# Mutational trials of a nanobody against a PemK/MazF family toxin

The target was a type II toxin-antitoxin system PemK/MazF family toxin from Silvanigrellales.

Target sequence: MKQWEIWKMNLDMDMESQTEIQMSEENFDFNYCIIITGQSFLDAFHAPTILPISTNFRESYSVVSIEESKSVGLFCESFIICDQILTVQKDVFIKKIGIVPEHLRSKIQNKIFNYLNE

Starting nanobody sequence: EVQLVESGGGVVQPGGSLRLSCAASGFTFSRSAMAWYRQAAGIERELIASISASGRAYYVDSVKGRFTISRDNSENTMYLQMNSLRAEDTGLYYCARIRSPFSDRNYWGQGTLVTVSS

Predicted structure:
Amino acid sequence: MKQWEIWKMNLDMDMESQTEIQMSEENFDFNYCIIITGQSFLDAFHAPTILPISTNFRESYSVVSIEESKSVGLFCESFIICDQILTVQKDVFIKKIGIVPEHLRSKIQNKIFNYLNE
Amino acid sequence: EVQLVESGGGVVQPGGSLRLSCAASGFTFSRSAMAWYRQAAGIERELIASISASGRAYYVDSVKGRFTISRDNSENTMYLQMNSLRAEDTGLYYCARIRSPFSDRNYWGQGTLVTVSS
């Protein structure tokens, strides 16, 4: 597992109440995420820290758009949600899908920094 | 509950035009990515066009230049303008709410039938 990888997750927190969750605008689906933990910490077996990727737009200054790309299977513009920071156990990772394009990485880091810094 | 109701299907001659509509309810339409899929007899549903929450459109090659996807967030309605219709465009057209960047957790309408025949 490497920094900037895109993964499918086993974190379906809303399956049993999906209809009720459809009425809520605040819930994000954590079925897909990016790994933001630095590589030296991943190599030292730290639990990974992730950001979700969503098709839902949220009024937030902490998002980075990722364009549709046939090569990675994104057929719709999606949003990396940089303020929904979560640390998870490695056993919830199902499948590697791809890697975040290099030109977006500094944008993501800046959004995280600005969210955490006043 | 999420509801997607397609309309505007019918029988049309080759070279003709149709406009499909998808009335949406039960979720925040303006924050959601939406798509049109079609299913010809004996094959799986295929994505033909998507429109992101920000209004960015994507088209598969077989419909590019002939079909236009659009949305009206004030009316919670998505549209598909289909021009220069061909026999191969015959099928059941589904409105979908995309819930995942990789389109594996869609909500589906019931479909509207489009028949292109002379």

All structures and effects came from a computational model's assessment of the interface, not from measurement.

## Trial 1. R99V and P101F

Both mutations lay in the binder's CDR3, where Arg99 formed a salt bridge with target Asp14 and Pro101 rested against target Ile53, Ser54, Thr55 and Ser78. Relative to the starting design, the pair was predicted to be far worse. No reliable binding mode emerged, and the two effects could not be separated.

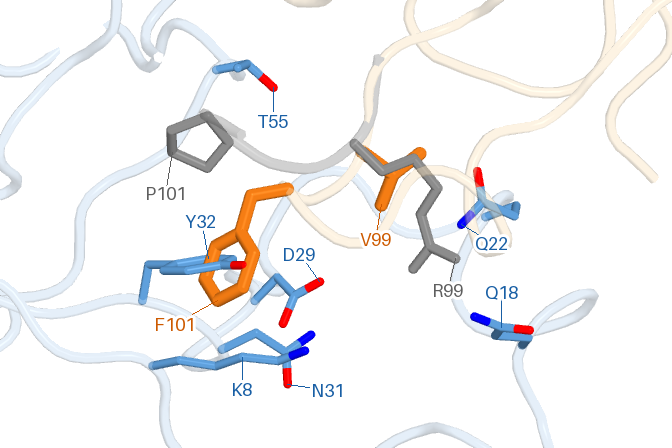
R99V and P101F overlaid on the earlier pose near target Asp29, Tyr32 and Thr55, with old side chains gray, new ones orange and target residues blue. These views use one predicted model apiece and draw its polar contacts as dashes; the text counts only contacts that most of the models share.

## Trial 2. T28Q and P101T

Binder Thr28, in CDR1, hydrogen-bonded to target Glu25, while binder Pro101 covered the patch around target Thr55. Once T28Q and P101T were introduced, the nanobody was expected to become a much weaker binder. It could not be placed with confidence. Loss of the proline, shared with trial 1, was a plausible but unisolated cause.

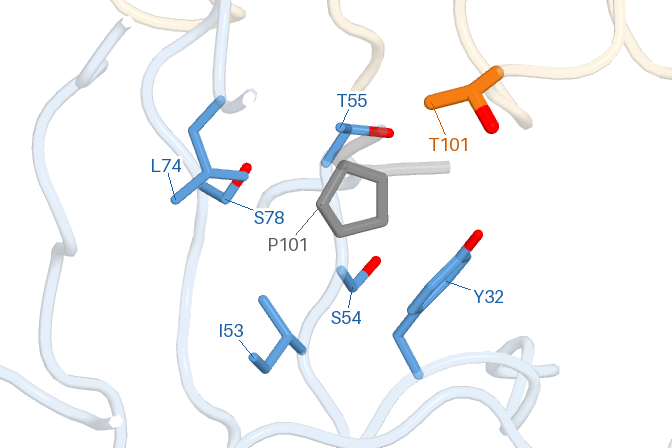
P101T overlaid on the earlier pose, with target Ile53, Ser54, Thr55 and Ser78.

## Trial 3. R99L

This CDR3 mutation replaced the arginine paired with target Asp14. The prediction was an improvement on the starting design, and R99L was carried forward. Leu99 only grazed target Asp29 and Thr55, so new contacts did not explain the gain, but the salt bridge appeared dispensable.

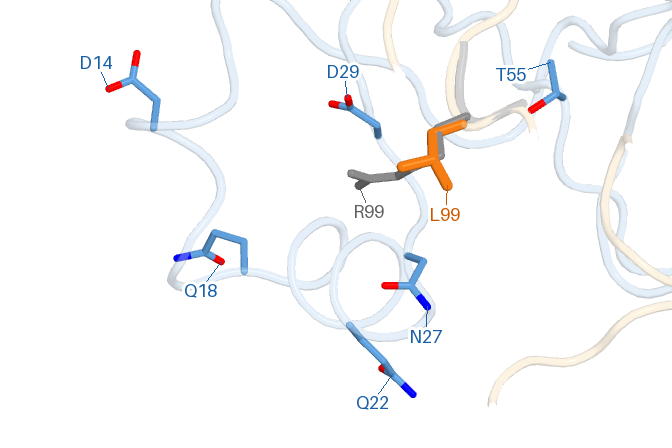
R99L with target Asp14, Asp29 and Thr55.

## Trial 4. Y58N

In CDR2, binder Tyr58 lay against target Glu68 and Phe75. With the best design so far as the baseline, Y58N lowered predicted affinity. Asn58 touched and hydrogen-bonded to Glu68 but left Phe75, and binder Ser50 lost its hydrogen bond to the Phe75 backbone and its contact with target Cys76. The aromatic ring probably helped seat this target loop in a way that a small amide could not.

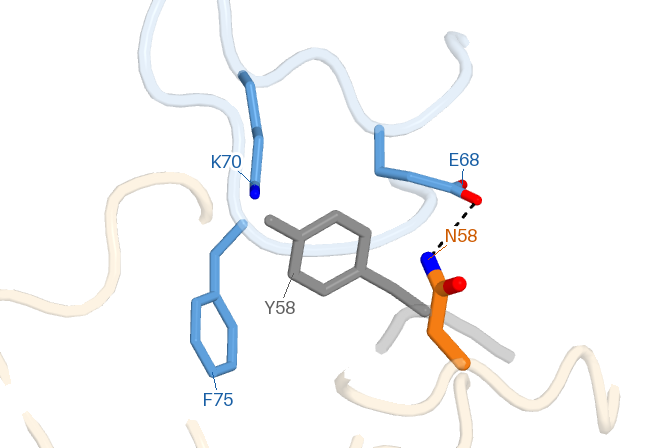
Y58N with target Glu68, Lys70 and Phe75.

## Trial 5. R56H

Binder Arg56, in CDR2, lay along target Glu67, Glu68 and Glu77, forming salt bridges with the first two. Compared with the best design so far, R56H was predicted to reduce affinity. His56 hydrogen-bonded to Glu68 and still touched Glu77, but both salt bridges were gone. Shorter and mostly neutral, histidine likely suited this acidic cluster less well.

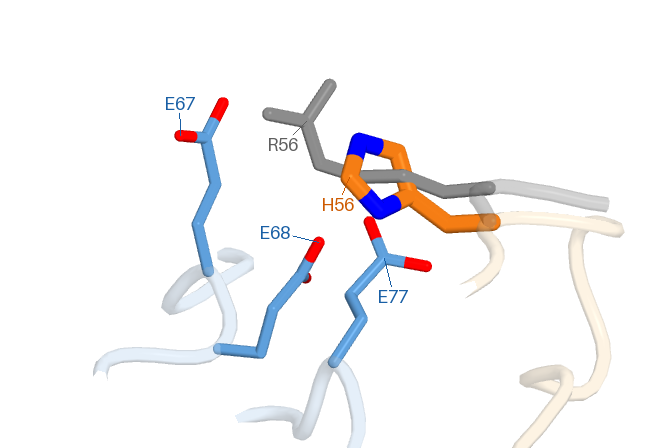
R56H with target Glu67, Glu68 and Glu77.

## Trial 6. R31K

In CDR1, binder Arg31 shared a backbone hydrogen bond with target Phe57 and sat near the like charge of target Arg58. With R31K, the modelled complex seemed more loosely bound. Lys31 kept the backbone bond and added a salt bridge to target Glu26. Binder Thr28 and Ser100 gained contacts with target Glu25 and Tyr32, respectively, while binder Arg56 lost its packing against target Glu68. These mixed changes did not account for the decline.

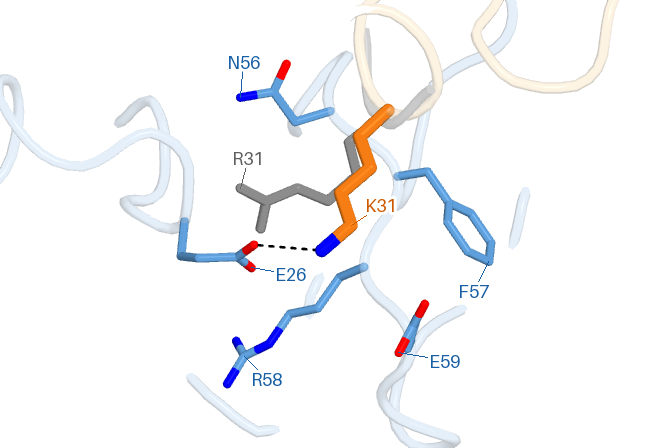
R31K with target Glu26, Phe57 and Arg58.

## Trial 7. S52K and P101Q

Binder Ser52, in CDR2, touched and hydrogen-bonded to target Glu77, and binder Pro101 sat against target Tyr32 and Ile53 to Thr55. The double mutation was computed to be far worse than the best design so far. No dependable pose was found; either larger side chain might have disrupted a close fit.

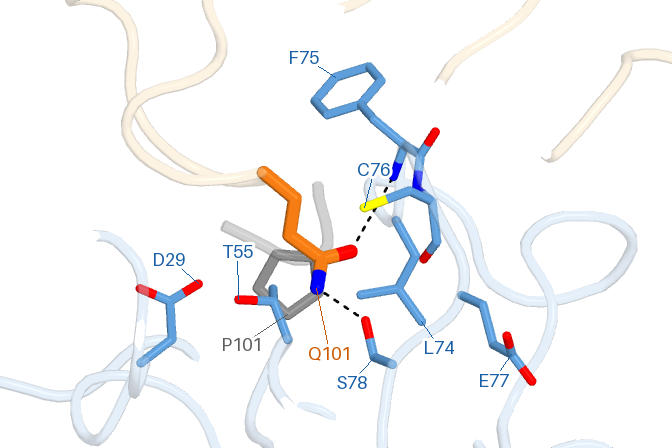
P101Q with target Thr55, Phe75, Cys76 and Ser78.

## Trial 8. S100I

Binder Ser100, in CDR3, made only marginal contact with target Tyr32 and Thr55. Once S100I was introduced, the nanobody became a much weaker binder in the prediction. Its placement was uncertain, leaving no contacts to interpret. A bulky, branched residue may have distorted the loop beside Pro101.

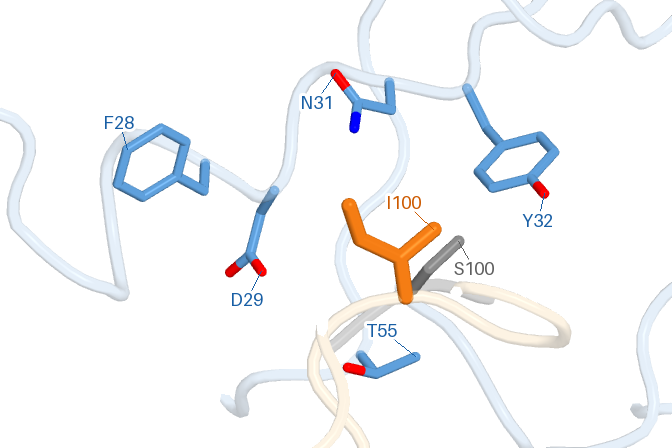
S100I with target Asp29, Asn31, Tyr32 and Thr55.

## Trial 9. R31Y and S54T

Binder Arg31 held the backbone of target Phe57, close to target Arg58, while Ser54 of the binder's CDR2 hydrogen-bonded to target Glu77. Together the mutations gave a predicted improvement on the best design so far, and both were carried forward alongside R99L.

Both hydrogen bonds survived. Tyr31 now leaned against Arg58, and Thr54 against target Phe57 and Phe79. Binder Thr28 also gained a backbone hydrogen bond to target Glu25, and binder Phe102 reached target Val72. Relief of charge repulsion and an added methyl group beside aromatic rings may each have helped, but neither mutation was tested alone.

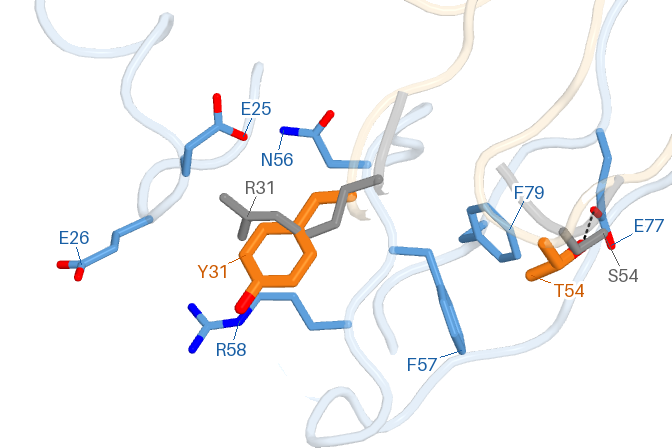
R31Y and S54T with target Phe57, Arg58, Glu77 and Phe79.

## Trial 10. Y58N

In the updated binder, Tyr58 still contacted target Glu68 and Phe75. Against this baseline, Y58N lowered computed affinity. As in trial 4, Asn58 engaged only Glu68, and binder Ser50 lost its hold on target Phe75 and Cys76. The backbone bond from binder Thr28 to target Glu25 also disappeared. The repeat suggested that a new hydrogen bond could not replace the ring's packing.

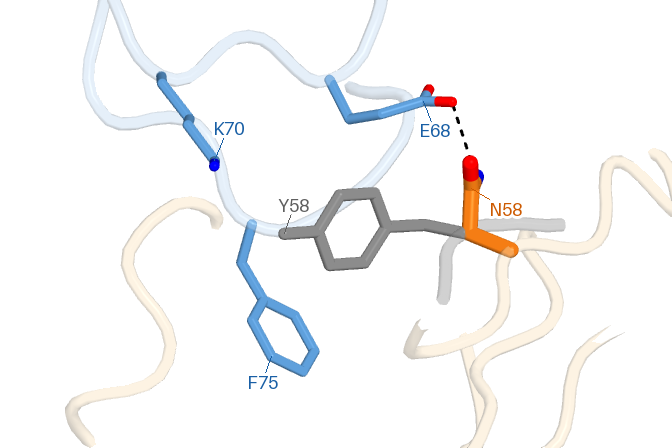
Y58N beside target Glu68, Lys70 and Phe75.

## Trial 11. S30T

Binder Ser30, in CDR1, only brushed target Phe57. Compared with the best design so far, S30T was predicted to leave affinity about the same, and it was not kept. Thr30 made no consistent target contact, as would be expected at a peripheral position.

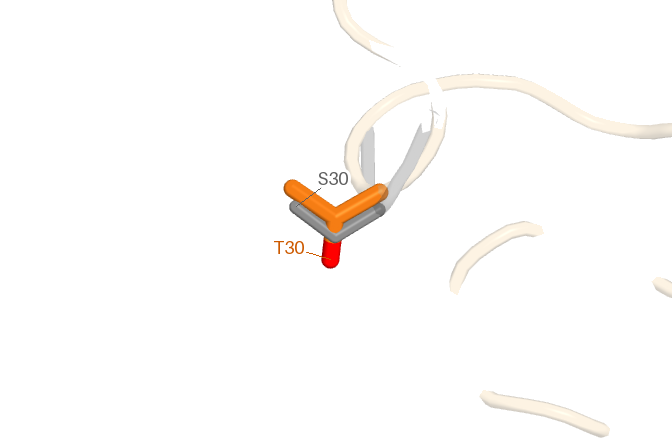
S30T, with no target residue near enough to be drawn.

## Trial 12. Y58N and R105Y

Binder Tyr58 rested on target Glu68 and Phe75, and Arg105 in CDR3 formed a salt bridge with target Asp29. With both mutations, the predicted complex seemed more loosely bound. Asn58 touched Glu68 and hydrogen-bonded to the Phe75 backbone, whereas Tyr105 scarcely reached target Asn31. Binder Tyr31 gained packing against target Phe57, but binder Thr28, Ser50 and Ile98 each lost a contact. Because Y58N alone was unfavorable, the cost of R105Y, if any, remained unclear.

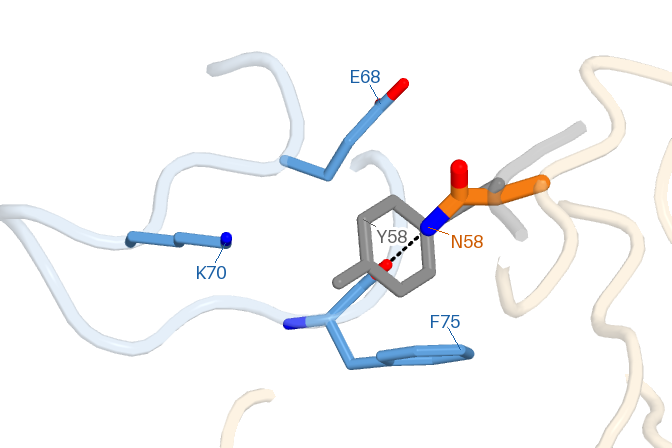
Y58N in the double mutant, with target Glu68, Lys70 and Phe75.

## Trial 13. S52K

This mutation replaced the small CDR2 serine that hydrogen-bonded to target Glu77. It was computed to be far worse than the best design so far. No trustworthy pose resulted. Although lysine complements glutamate in charge, it was probably too long for the available space.

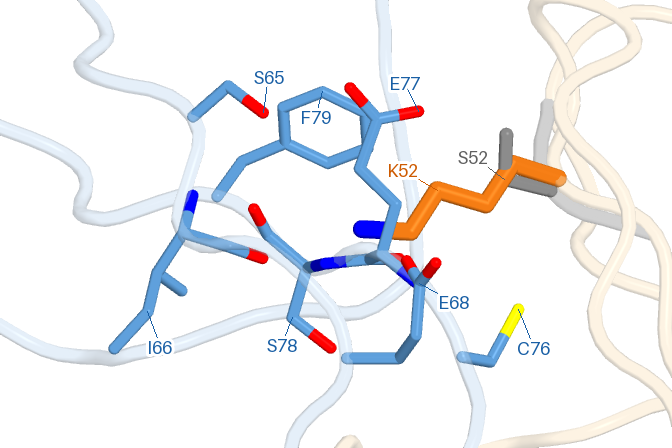
S52K overlaid on the earlier pose, with target Glu68, Glu77 and Phe79.

## Trial 14. P101F

Binder Pro101 fitted against target Tyr32, Ile53, Ser54 and Thr55. Once P101F was introduced alone, the nanobody was predicted to bind far more weakly. Phe101 contacted target Thr55 and Phe75, leaving the rest of that patch. Binder Ile98 lost its packing on target Thr55 and Cys76, and binder Phe102 lost target Ile6, although binder Tyr31 gained packing on target Phe57. Proline's compact, rigid ring likely both fitted the site and positioned its neighbors, consistent with the poor outcomes of the threonine and glutamine variants.

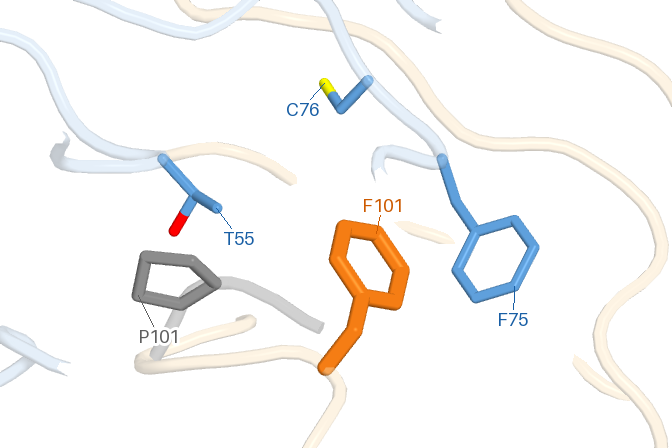
P101F with target Thr55, Phe75 and Cys76, with the old binder overlaid on the new pose.

## Trial 15. A57V

Binder Ala57, in CDR2, made only glancing contact with target Glu68. The prediction for A57V was essentially no change from the best design so far, and alanine was retained. Val57 touched Glu68 just as lightly, suggesting that its extra bulk lay outside the interface.

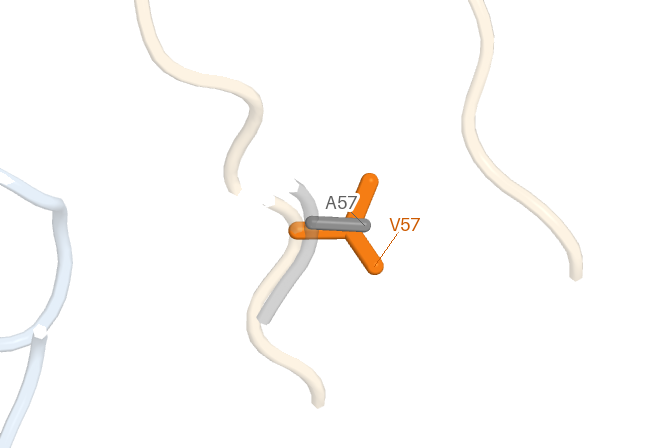
A57V, with no target residue close enough to be shown.

## Trial 16. R97D

At the base of CDR3, binder Arg97 formed a salt bridge with target Glu25. With the best design so far as the baseline, R97D sharply lowered predicted affinity. Asp97 had no stable target contact, and binder Thr28, Ser50 and Phe102 lost contacts with target Glu25, Cys76 and Val72, respectively. Reversing the charge probably removed an attraction that helped seat the binder.

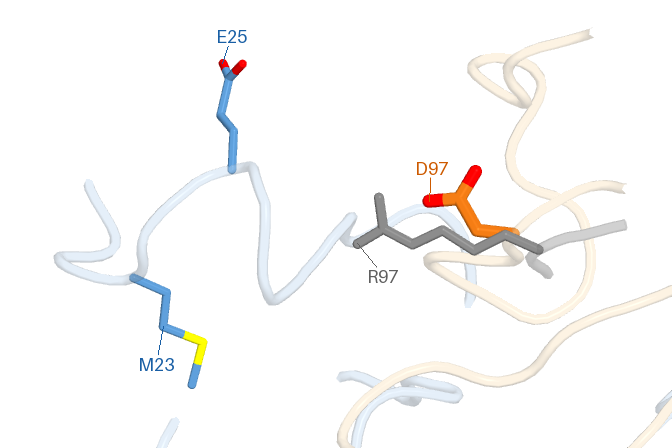
R97D with target Met23 and Glu25.

## Final design and interface preferences

The best design overall carried R31Y, S54T and R99L. It was predicted to be far better than the starting design, with moderate confidence in the modelled interface.

Final sequence: EVQLVESGGGVVQPGGSLRLSCAASGFTFSYSAMAWYRQAAGIERELIASISATGRAYYVDSVKGRFTISRDNSENTMYLQMNSLRAEDTGLYYCARILSPFSDRNYWGQGTLVTVSS

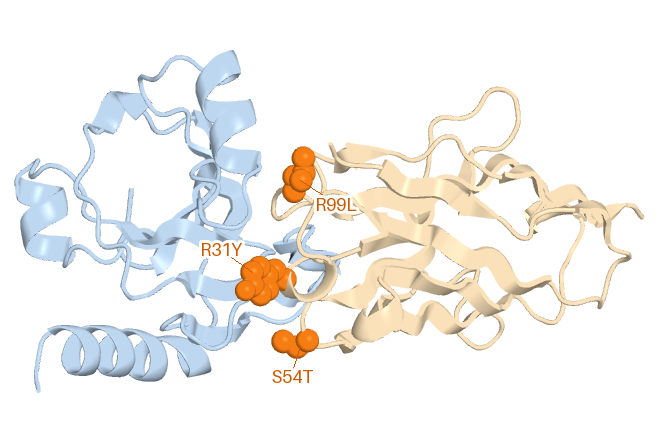
The final complex, with the target pale blue, the binder pale orange and the side chains changed by R31Y, S54T and R99L as orange spheres.

In CDR3, the predictions favored a compact proline at 101 against target Tyr32 and Ile53 to Thr55, a small serine at 100, leucine over arginine at 99, and a positive charge at 97 facing target Glu25. Binder Ile98 and Phe102 supplied hydrophobic packing and binder Asp104 paired with target Lys8, although these three were never varied.

In CDR2, they favored a small hydroxyl at 52 for target Glu77, a long cation at 56 for target Glu67 and Glu68, and an aromatic ring at 58 for target Phe75. Binder Tyr31 and Thr54 were favored as a pair, around target Phe57, Arg58 and Phe79. Conservative changes at binder positions 30 and 57 offered little. The predictions argued against bulk at 52 or 100, replacing Pro101, an acid at 97, lysine at 31, and trading the charge at 56 or the ring at 58 for a hydrogen bond.